Researcher: The target is an aminoglycoside 6'-N-acetyltransferase from the Terrabacteria group: MRALDLPVRTERLVLRAHRTDDLAALMSYYSDPEVTRYLPWAPWTRQDAELALAKRISRVAIDTPDSALSLVVERGGQVIGDVVLWPADDTLLLGELGWALHPSARGCGYACESVSALISLAFGHYGMRRVRAGLDPRNAASAALCRSLGMKLEGHLREDRRYKDEWVDSLVFGLLSHEWQYTDEITEPIEAGR

The starting design is an antibody Fv, numbered sequentially along each chain: VH: QVQLVQSGAEVKKPGSSVKVSCKASGGDYDISLDSWVRQAPGQGLEYLGYIDPTFGYINYNEKFKGRVTITADKSTSTAYMELSSLRSEDTAVYYCARRLRNYKNPPDVQDVWGQGTMVTVSS VL: DVVMTQSPLSLPVTLGQPASISCRSSQSLVNRNGKNLLNWFQQRPGQSPRRLIYKASNRDSGVPDRFSGSGSGTDFTLKISRVEAEDVGVYYCMQRLKNPRTFGQGTKLEIK

The two are predicted to dock like this:
Amino acid sequence: MRALDLPVRTERLVLRAHRTDDLAALMSYYSDPEVTRYLPWAPWTRQDAELALAKRISRVAIDTPDSALSLVVERGGQVIGDVVLWPADDTLLLGELGWALHPSARGCGYACESVSALISLAFGHYGMRRVRAGLDPRNAASAALCRSLGMKLEGHLREDRRYKDEWVDSLVFGLLSHEWQYTDEITEPIEAGR
Amino acid sequence: QVQLVQSGAEVKKPGSSVKVSCKASGGDYDISLDSWVRQAPGQGLEYLGYIDPTFGYINYNEKFKGRVTITADKSTSTAYMELSSLRSEDTAVYYCARRLRNYKNPPDVQDVWGQGTMVTVSS
Amino acid sequence: DVVMTQSPLSLPVTLGQPASISCRSSQSLVNRNGKNLLNWFQQRPGQSPRRLIYKASNRDSGVPDRFSGSGSGTDFTLKISRVEAEDVGVYYCMQRLKNPRTFGQGTKLEIK
Repeated sequence: MRALDLPVRTERLVLRAHRTDDLAALMSYYSDPEVTRYLPWAPWTRQDAELALAKRISRVAIDTPDSALSLVVERGGQVIGDVVLWPADDTLLLGELGWALHPSARGCGYACESVSALISLAFGHYGMRRVRAGLDPRNAASAALCRSLGMKLEGHLREDRRYKDEWVDSLVFGLLSHEWQYTDEITEPIEAGR
Repeated sequence: QVQLVQSGAEVKKPGSSVKVSCKASGGDYDISLDSWVRQAPGQGLEYLGYIDPTFGYINYNEKFKGRVTITADKSTSTAYMELSSLRSEDTAVYYCARRLRNYKNPPDVQDVWGQGTMVTVSS
Repeated sequence: DVVMTQSPLSLPVTLGQPASISCRSSQSLVNRNGKNLLNWFQQRPGQSPRRLIYKASNRDSGVPDRFSGSGSGTDFTLKISRVEAEDVGVYYCMQRLKNPRTFGQGTKLEIK
């Protein structure tokens, strides 16, 4: 399989590998309790951020069941969040999606744009047949995002995850490769100054 | 300023194959799409297909499926189009068209075309 | 295949006057994000094609602002507000929503 060429560019965004100088940017949103509310960890300490960043720097390809593609999302040179794709099983044909945005970047369509690029990589570059996302039923924004991406609600799993010493439910959204229409306009920028 | 230079004109016999190259030079750009289009003498434009090297999508016009192969070599900034089982109606000028995106903020994107390669198929 | 139909096929225009070229597709060109995936190209005599307009209405870099694109769904228009001598050539629309991508027949613009 050909190595993925990074960075990946969209209309407004740059998706790139993590770098050691991303620590402050990651801290700027992962230390916020609102950002981590539905994530498996408490708001990050500096040590949490350092450990996560050290792992994420090498997560630039999907080539084993334990691998992942973890990308920083930039807008205008500023880190606004991150996205991740990882194998859901040993075949490497089933993927799972994750994302987190800085609160100041919400409401501008950036999650949809960045996750759309990630889905296109999953189905195109990696040849996956299916992707999924699991999310807390209380996370209305993420559920709305999944629906806007054309993902289908496939299940509600009761108390299937333990996050921060709490057993929580999951909604499971799925998308099949033949349901996704890739169009190459995603790489064409909006005119300068917009 | 990026320029695309295609390989030279070719005269081929029916049943043979042709491979046309298209090399980009003259700048630092990310190549996000490699397309091929042909134009028979006195006729309009006909799309052969494209490869998107970033997202890994390949699309060929079904009219040419099985006869057309589009590839790209990032290390040499060269795209290739190979057309097999040539027929006289494949006589045309073959153009590469490549989408180039620089690393500026905001990025500058250009749709750049090569000069064309005349392929003549005759017995 | 999506059929692209241009009108007129031959367009003589007086220098300095406006020109308008119509393109109609056999199906809607709107993607799931509401974007119209229709491009316009210019081919001057003896030259390679050059993209003028992408996504129906966005001018490519370096294209003069006398060129504008409009329309949605199945009906699209390329306009030149004031035709110049350098505008002589053949103009093509192309849809990029469905595979294969398809061109219109071309419109030959000439100065009369």

How does it sit?

Modeller: Heavy-chain F55 nestles among target V8, A117, S120, L121, Y182, I186 and T187, while basic residues from both antibody chains meet the target's acidic stretch of D184, E185 and E188. These structures and all outcomes are model predictions, so experiments might show something different.

Researcher: Heavy-chain S32 only grazes target T187. What does S32L do?

Modeller: The mutant ranks better and is carried forward. Leucine also just grazes T187, and nearby contacts are both gained and lost, so the cause is unclear.

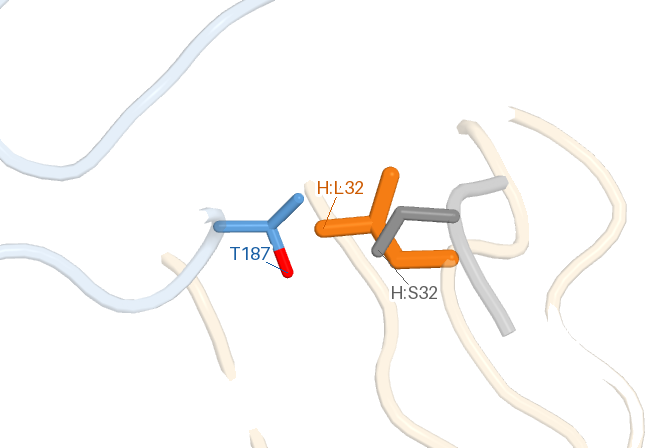
Heavy-chain S32L beside target T187, with the old side chain gray, the new one orange and target residues blue. The close-ups each come from a single predicted structure, whose polar contacts are dashed; only those that persist from model to model count as bonds in the text.

Researcher: What about heavy-chain F55L, in that largely nonpolar target pocket?

Modeller: It scores far below the best design so far, and the antibody cannot be placed reliably. Leucine probably cannot fill the pocket as the flat ring does.

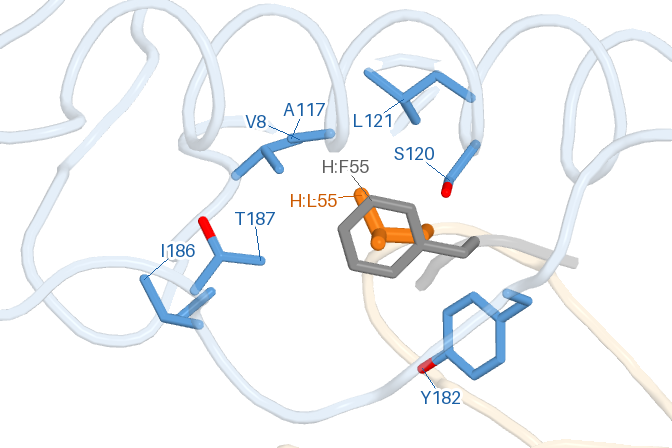
Heavy-chain F55L among target V8, A117, L121 and Y182.

Researcher: Suppose heavy-chain F55L comes with light-chain R32N, whose arginine lies against target W180 and hydrogen-bonds to the Q181 backbone?

Modeller: That ranks far worse, with no dependable pose. Losing the phenylalanine could suffice, so the light-chain replacement's effect is hidden.

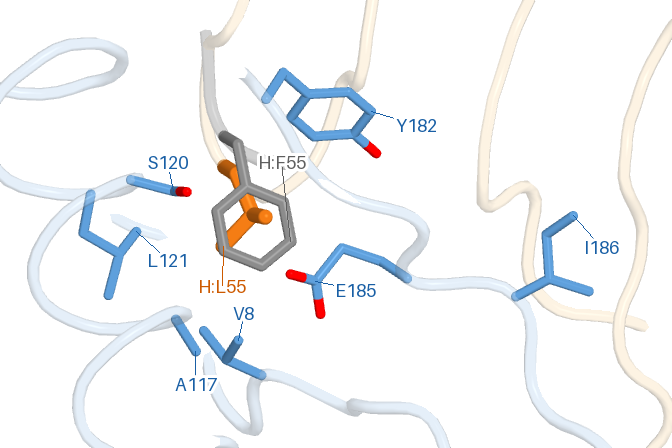
Heavy-chain F55L with target S120, L121, Y182 and I186.

Researcher: And light-chain R32N with heavy-chain R99K? Heavy-chain R99 forms salt bridges with target D184 and E188 and a hydrogen bond with T187.

Modeller: The pair ranks far worse. Lysine holds only D184, asparagine merely brushes target Q181, and light-chain K55 loses its bonds to target E11 and E185. The thinner polar network may be responsible, but neither replacement is isolated.

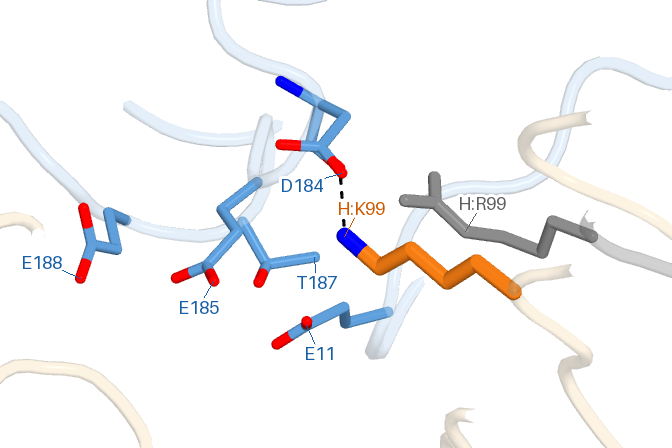
Heavy-chain R99K near target D184, T187 and E188.

Researcher: Heavy-chain Y50 makes marginal contact with target Y182. How does Y50T fare alongside heavy-chain F55L?

Modeller: It scores far below the best design so far. No trustworthy pose emerges, as with F55L alone, so this says little about threonine.

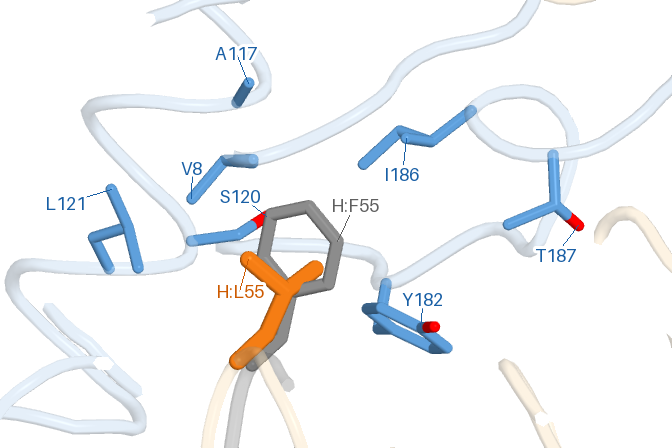
Heavy-chain F55L with target V8, L121, Y182 and T187.

Researcher: What of heavy-chain R101W with light-chain Y54K? The arginine sits against like-charged target R9, and the tyrosine touches target E188 and bonds to the P189 backbone.

Modeller: This mutant ranks worse. Tryptophan rests on target R9 and V14, while lysine keeps the E188 contact without the backbone bond. Light-chain contacts with target E185 also thin out, perhaps outweighing any relief of charge repulsion.

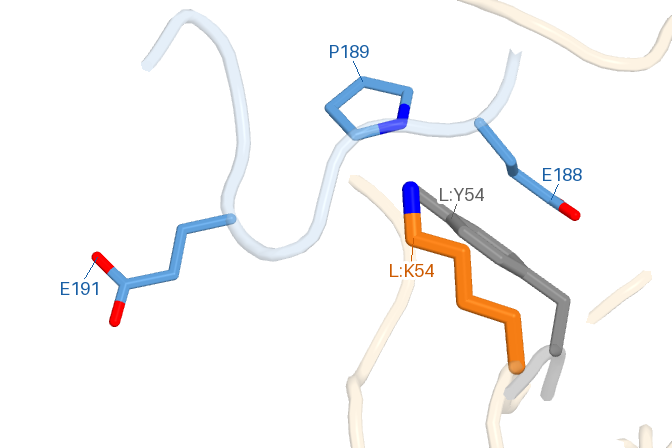
Light-chain Y54K beside target E188, P189 and E191.

Researcher: Take heavy-chain L32V and R99Y, replacing the leucine near target T187 and the arginine bridging target D184 and E188.

Modeller: They score below the best design so far. Valine reaches target I186 and tyrosine lies on T187, but both salt bridges vanish. Added packing probably cannot substitute for a positive charge beside those acids.

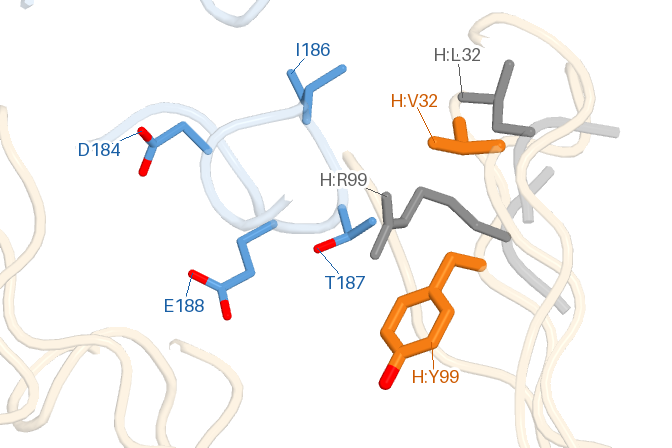
Heavy-chain R99Y and L32V with target D184, I186, T187 and E188.

Researcher: How about heavy-chain G56D with light-chain R32K? The glycine skims target G124 and H125, and the arginine contacts target W180 and Q181.

Modeller: This ranks better, and both replacements are kept. Aspartate forms a salt bridge with target R2 and a hydrogen bond with H125, whereas lysine makes no lasting contact. The new polar bonds are the likelier explanation, though the two changes arrive together.

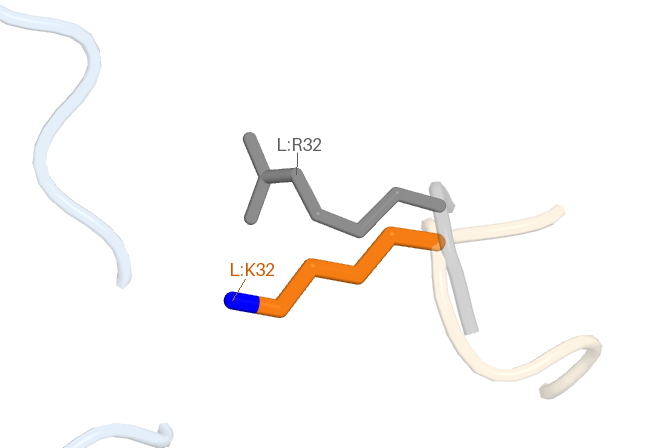
Light-chain R32K, with the old binder laid onto the new pose and no target residue close enough to draw.

Researcher: What happens with heavy-chain R99K and light-chain Y54A? The arginine still bridges target D184 and E188, while the tyrosine now only brushes target E191 and R194.

Modeller: The mutant scores above the best design so far and takes its place. This time lysine keeps both salt bridges and bonds to the D184 backbone. Alanine has no steady contact, and heavy-chain L32 settles onto target T187. Lysine's value seems to depend on its surroundings, although removing the tyrosine may also contribute.

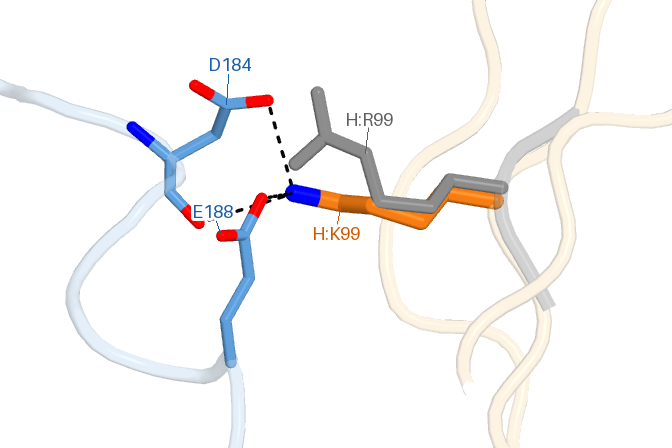
Heavy-chain R99K with target D184 and E188.

Researcher: Heavy-chain D56 bonds to target R2 and H125. What does D56Q do?

Modeller: It ranks worse. Glutamine still touches H125 but loses the salt bridge and hydrogen bond, suggesting that the negative charge matters here.

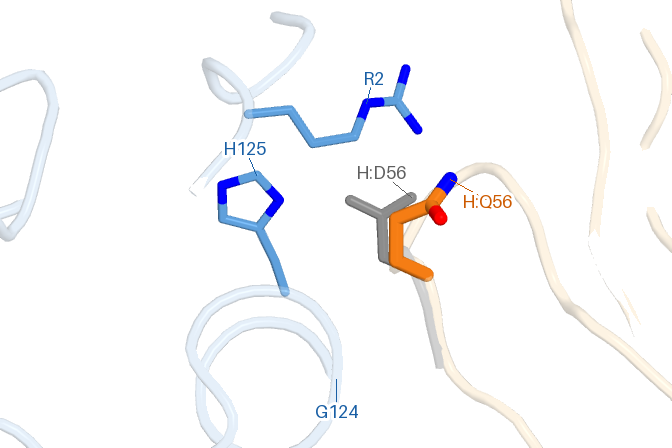
Heavy-chain D56Q near target R2, G124 and H125.

Researcher: And the reversions heavy-chain L32S and D56G, where leucine contacts target T187 and aspartate holds target R2 and H125?

Modeller: Together they rank far worse, leaving the pose uncertain. Losing both packing and charge pairing is a plausible cause, but their shares cannot be separated.

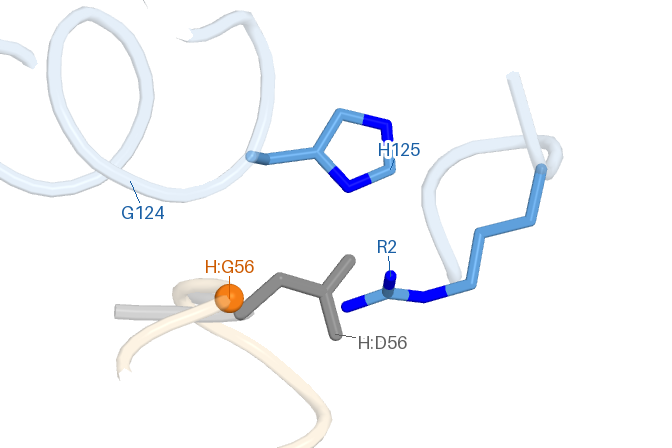
Heavy-chain D56G near target R2, G124 and H125.

Researcher: Heavy-chain D30 and Y103 now have no steady target contact. What comes of D30T with Y103L?

Modeller: The mutant ranks about the same and is not kept. Neither new side chain engages the target, which probably explains the tolerance.

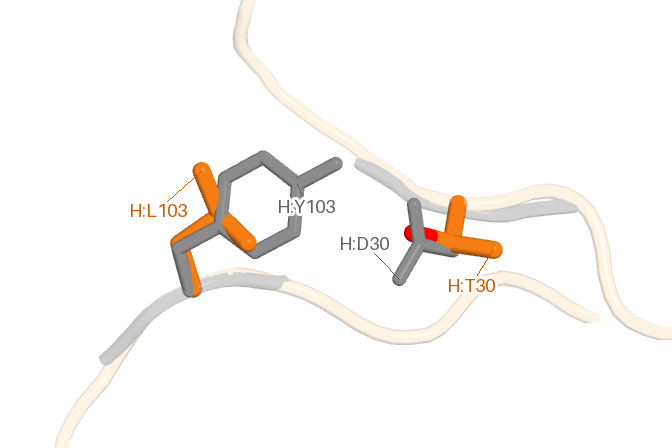
Heavy-chain D30T and Y103L, with no target residue close enough to draw.

Researcher: Consider heavy-chain F55L with K99R, changing the ring in the pocket and the lysine paired with target D184 and E188.

Modeller: That scores far below the best design so far, without a reliable placement. It matches every other F55L mutant, so the missing ring is the main suspect.

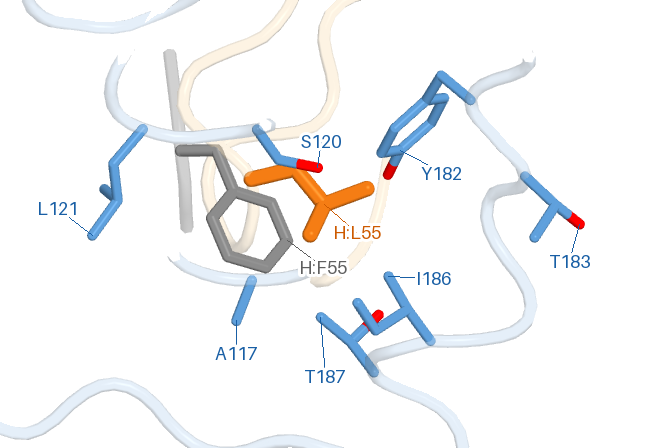
Heavy-chain F55L laid onto the earlier design's pose, near target A117, L121, Y182 and I186.

Researcher: What about heavy-chain D52F with light-chain K55H? The aspartate hydrogen-bonds to target Y182, and the lysine bridges target E185 and E188.

Modeller: They rank far worse, and no pose is clear enough to read. Phenylalanine cannot supply that hydrogen bond and histidine is mostly uncharged, so either could be at fault.

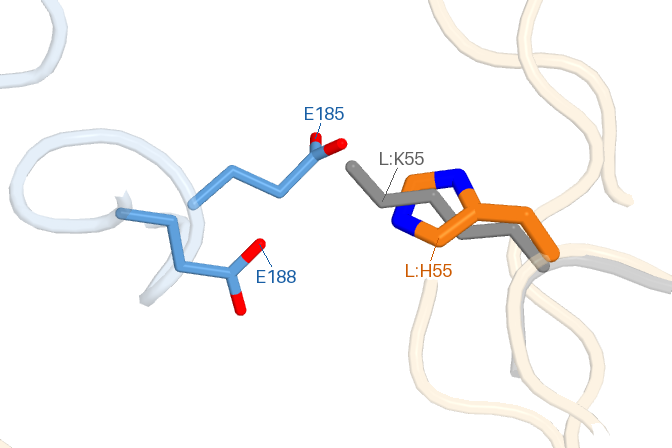
Light-chain K55H laid onto the earlier design's pose, beside target E185 and E188.

Researcher: And heavy-chain D56Y with light-chain R96N? The aspartate holds target R2 and H125, while the arginine bridges target D184 and E188.

Modeller: This mutant ranks far worse. Tyrosine only skims the aspartate's partners, asparagine makes just a hydrogen bond to D184, and heavy-chain F55 loses contact with target Y182 and T187. Lost charge pairing at both sites probably contributes, despite some new light-chain contacts.

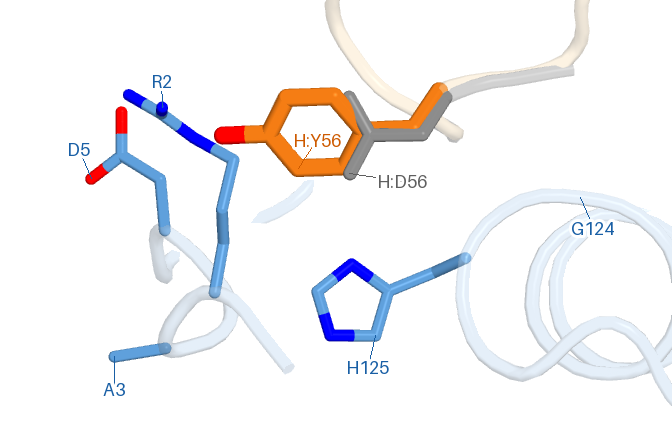
Heavy-chain D56Y near target R2, D5, G124 and H125.

Researcher: How does heavy-chain F55Y, in the pocket, fare with light-chain K98N, whose lysine has no persistent target contact?

Modeller: It scores far below the best design so far, with no convincing pose. The pocket may lack room or a bonding partner for tyrosine's hydroxyl, though an indirect effect of the light-chain replacement remains possible.

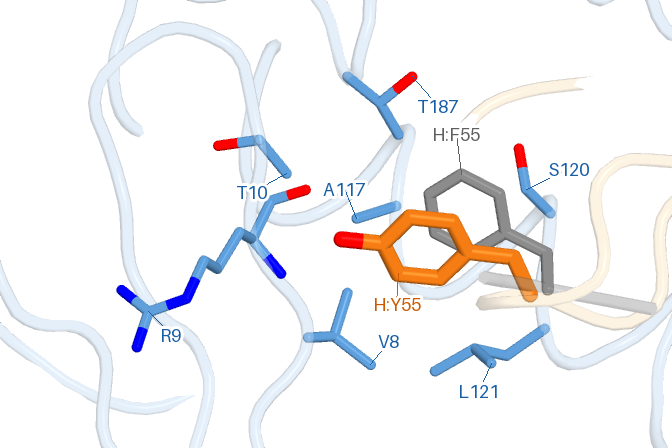
Heavy-chain F55Y laid onto the earlier design's pose, among target V8, A117, S120 and L121.

Researcher: What of heavy-chain K99R with light-chain L37G? The lysine bridges target D184 and E188, and the leucine leans on target E185.

Modeller: The pair ranks far worse. Arginine preserves the lysine's contacts, but glycine loses touch with E185, and light-chain K55 loses its salt bridge there. That points toward the missing leucine, without isolating it.

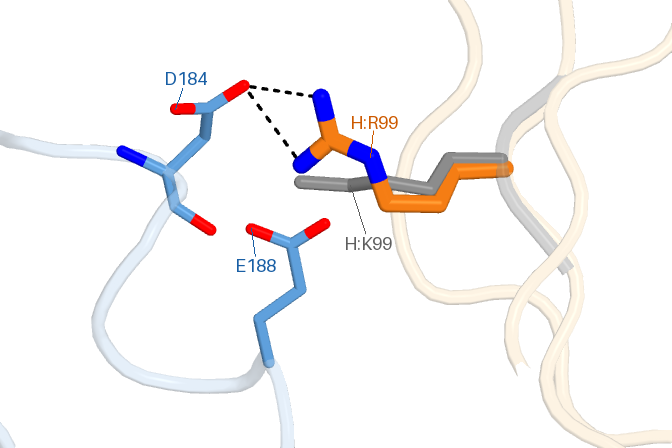
Heavy-chain K99R with target D184 and E188.

Researcher: Which design is best overall?

Modeller: It carries heavy-chain S32L, G56D and R99K with light-chain R32K and Y54A, ranks far better than the start, and has a confidently predicted interface: VH: QVQLVQSGAEVKKPGSSVKVSCKASGGDYDILLDSWVRQAPGQGLEYLGYIDPTFDYINYNEKFKGRVTITADKSTSTAYMELSSLRSEDTAVYYCARKLRNYKNPPDVQDVWGQGTMVTVSS VL: DVVMTQSPLSLPVTLGQPASISCRSSQSLVNKNGKNLLNWFQQRPGQSPRRLIAKASNRDSGVPDRFSGSGSGTDFTLKISRVEAEDVGVYYCMQRLKNPRTFGQGTKLEIK

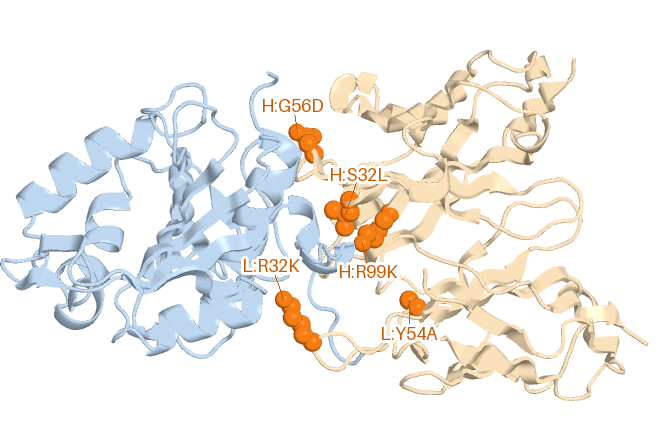
The final complex, with the target pale blue, the binder pale orange and side chains that differ from the start as orange spheres.

Researcher: So what does this target want from a binder?

Modeller: The predictions favor phenylalanine at heavy-chain 55, in the pocket around target V8, L121 and Y182, with aspartate at heavy-chain 56 facing target R2 and H125. They prefer leucine to serine at heavy-chain 32, beside target T187.

Across target D184, E185 and E188, they favor positive side chains at heavy-chain 99 and light-chain 55 and 96, supported by light-chain L37. That evidence comes from paired replacements, as does the case for keeping heavy-chain D52 bonded to target Y182. For predicted binding, avoid leucine or tyrosine at heavy-chain 55, neutral replacements at heavy-chain 56, and changes that strip positive charge or support from the residues facing the acidic stretch.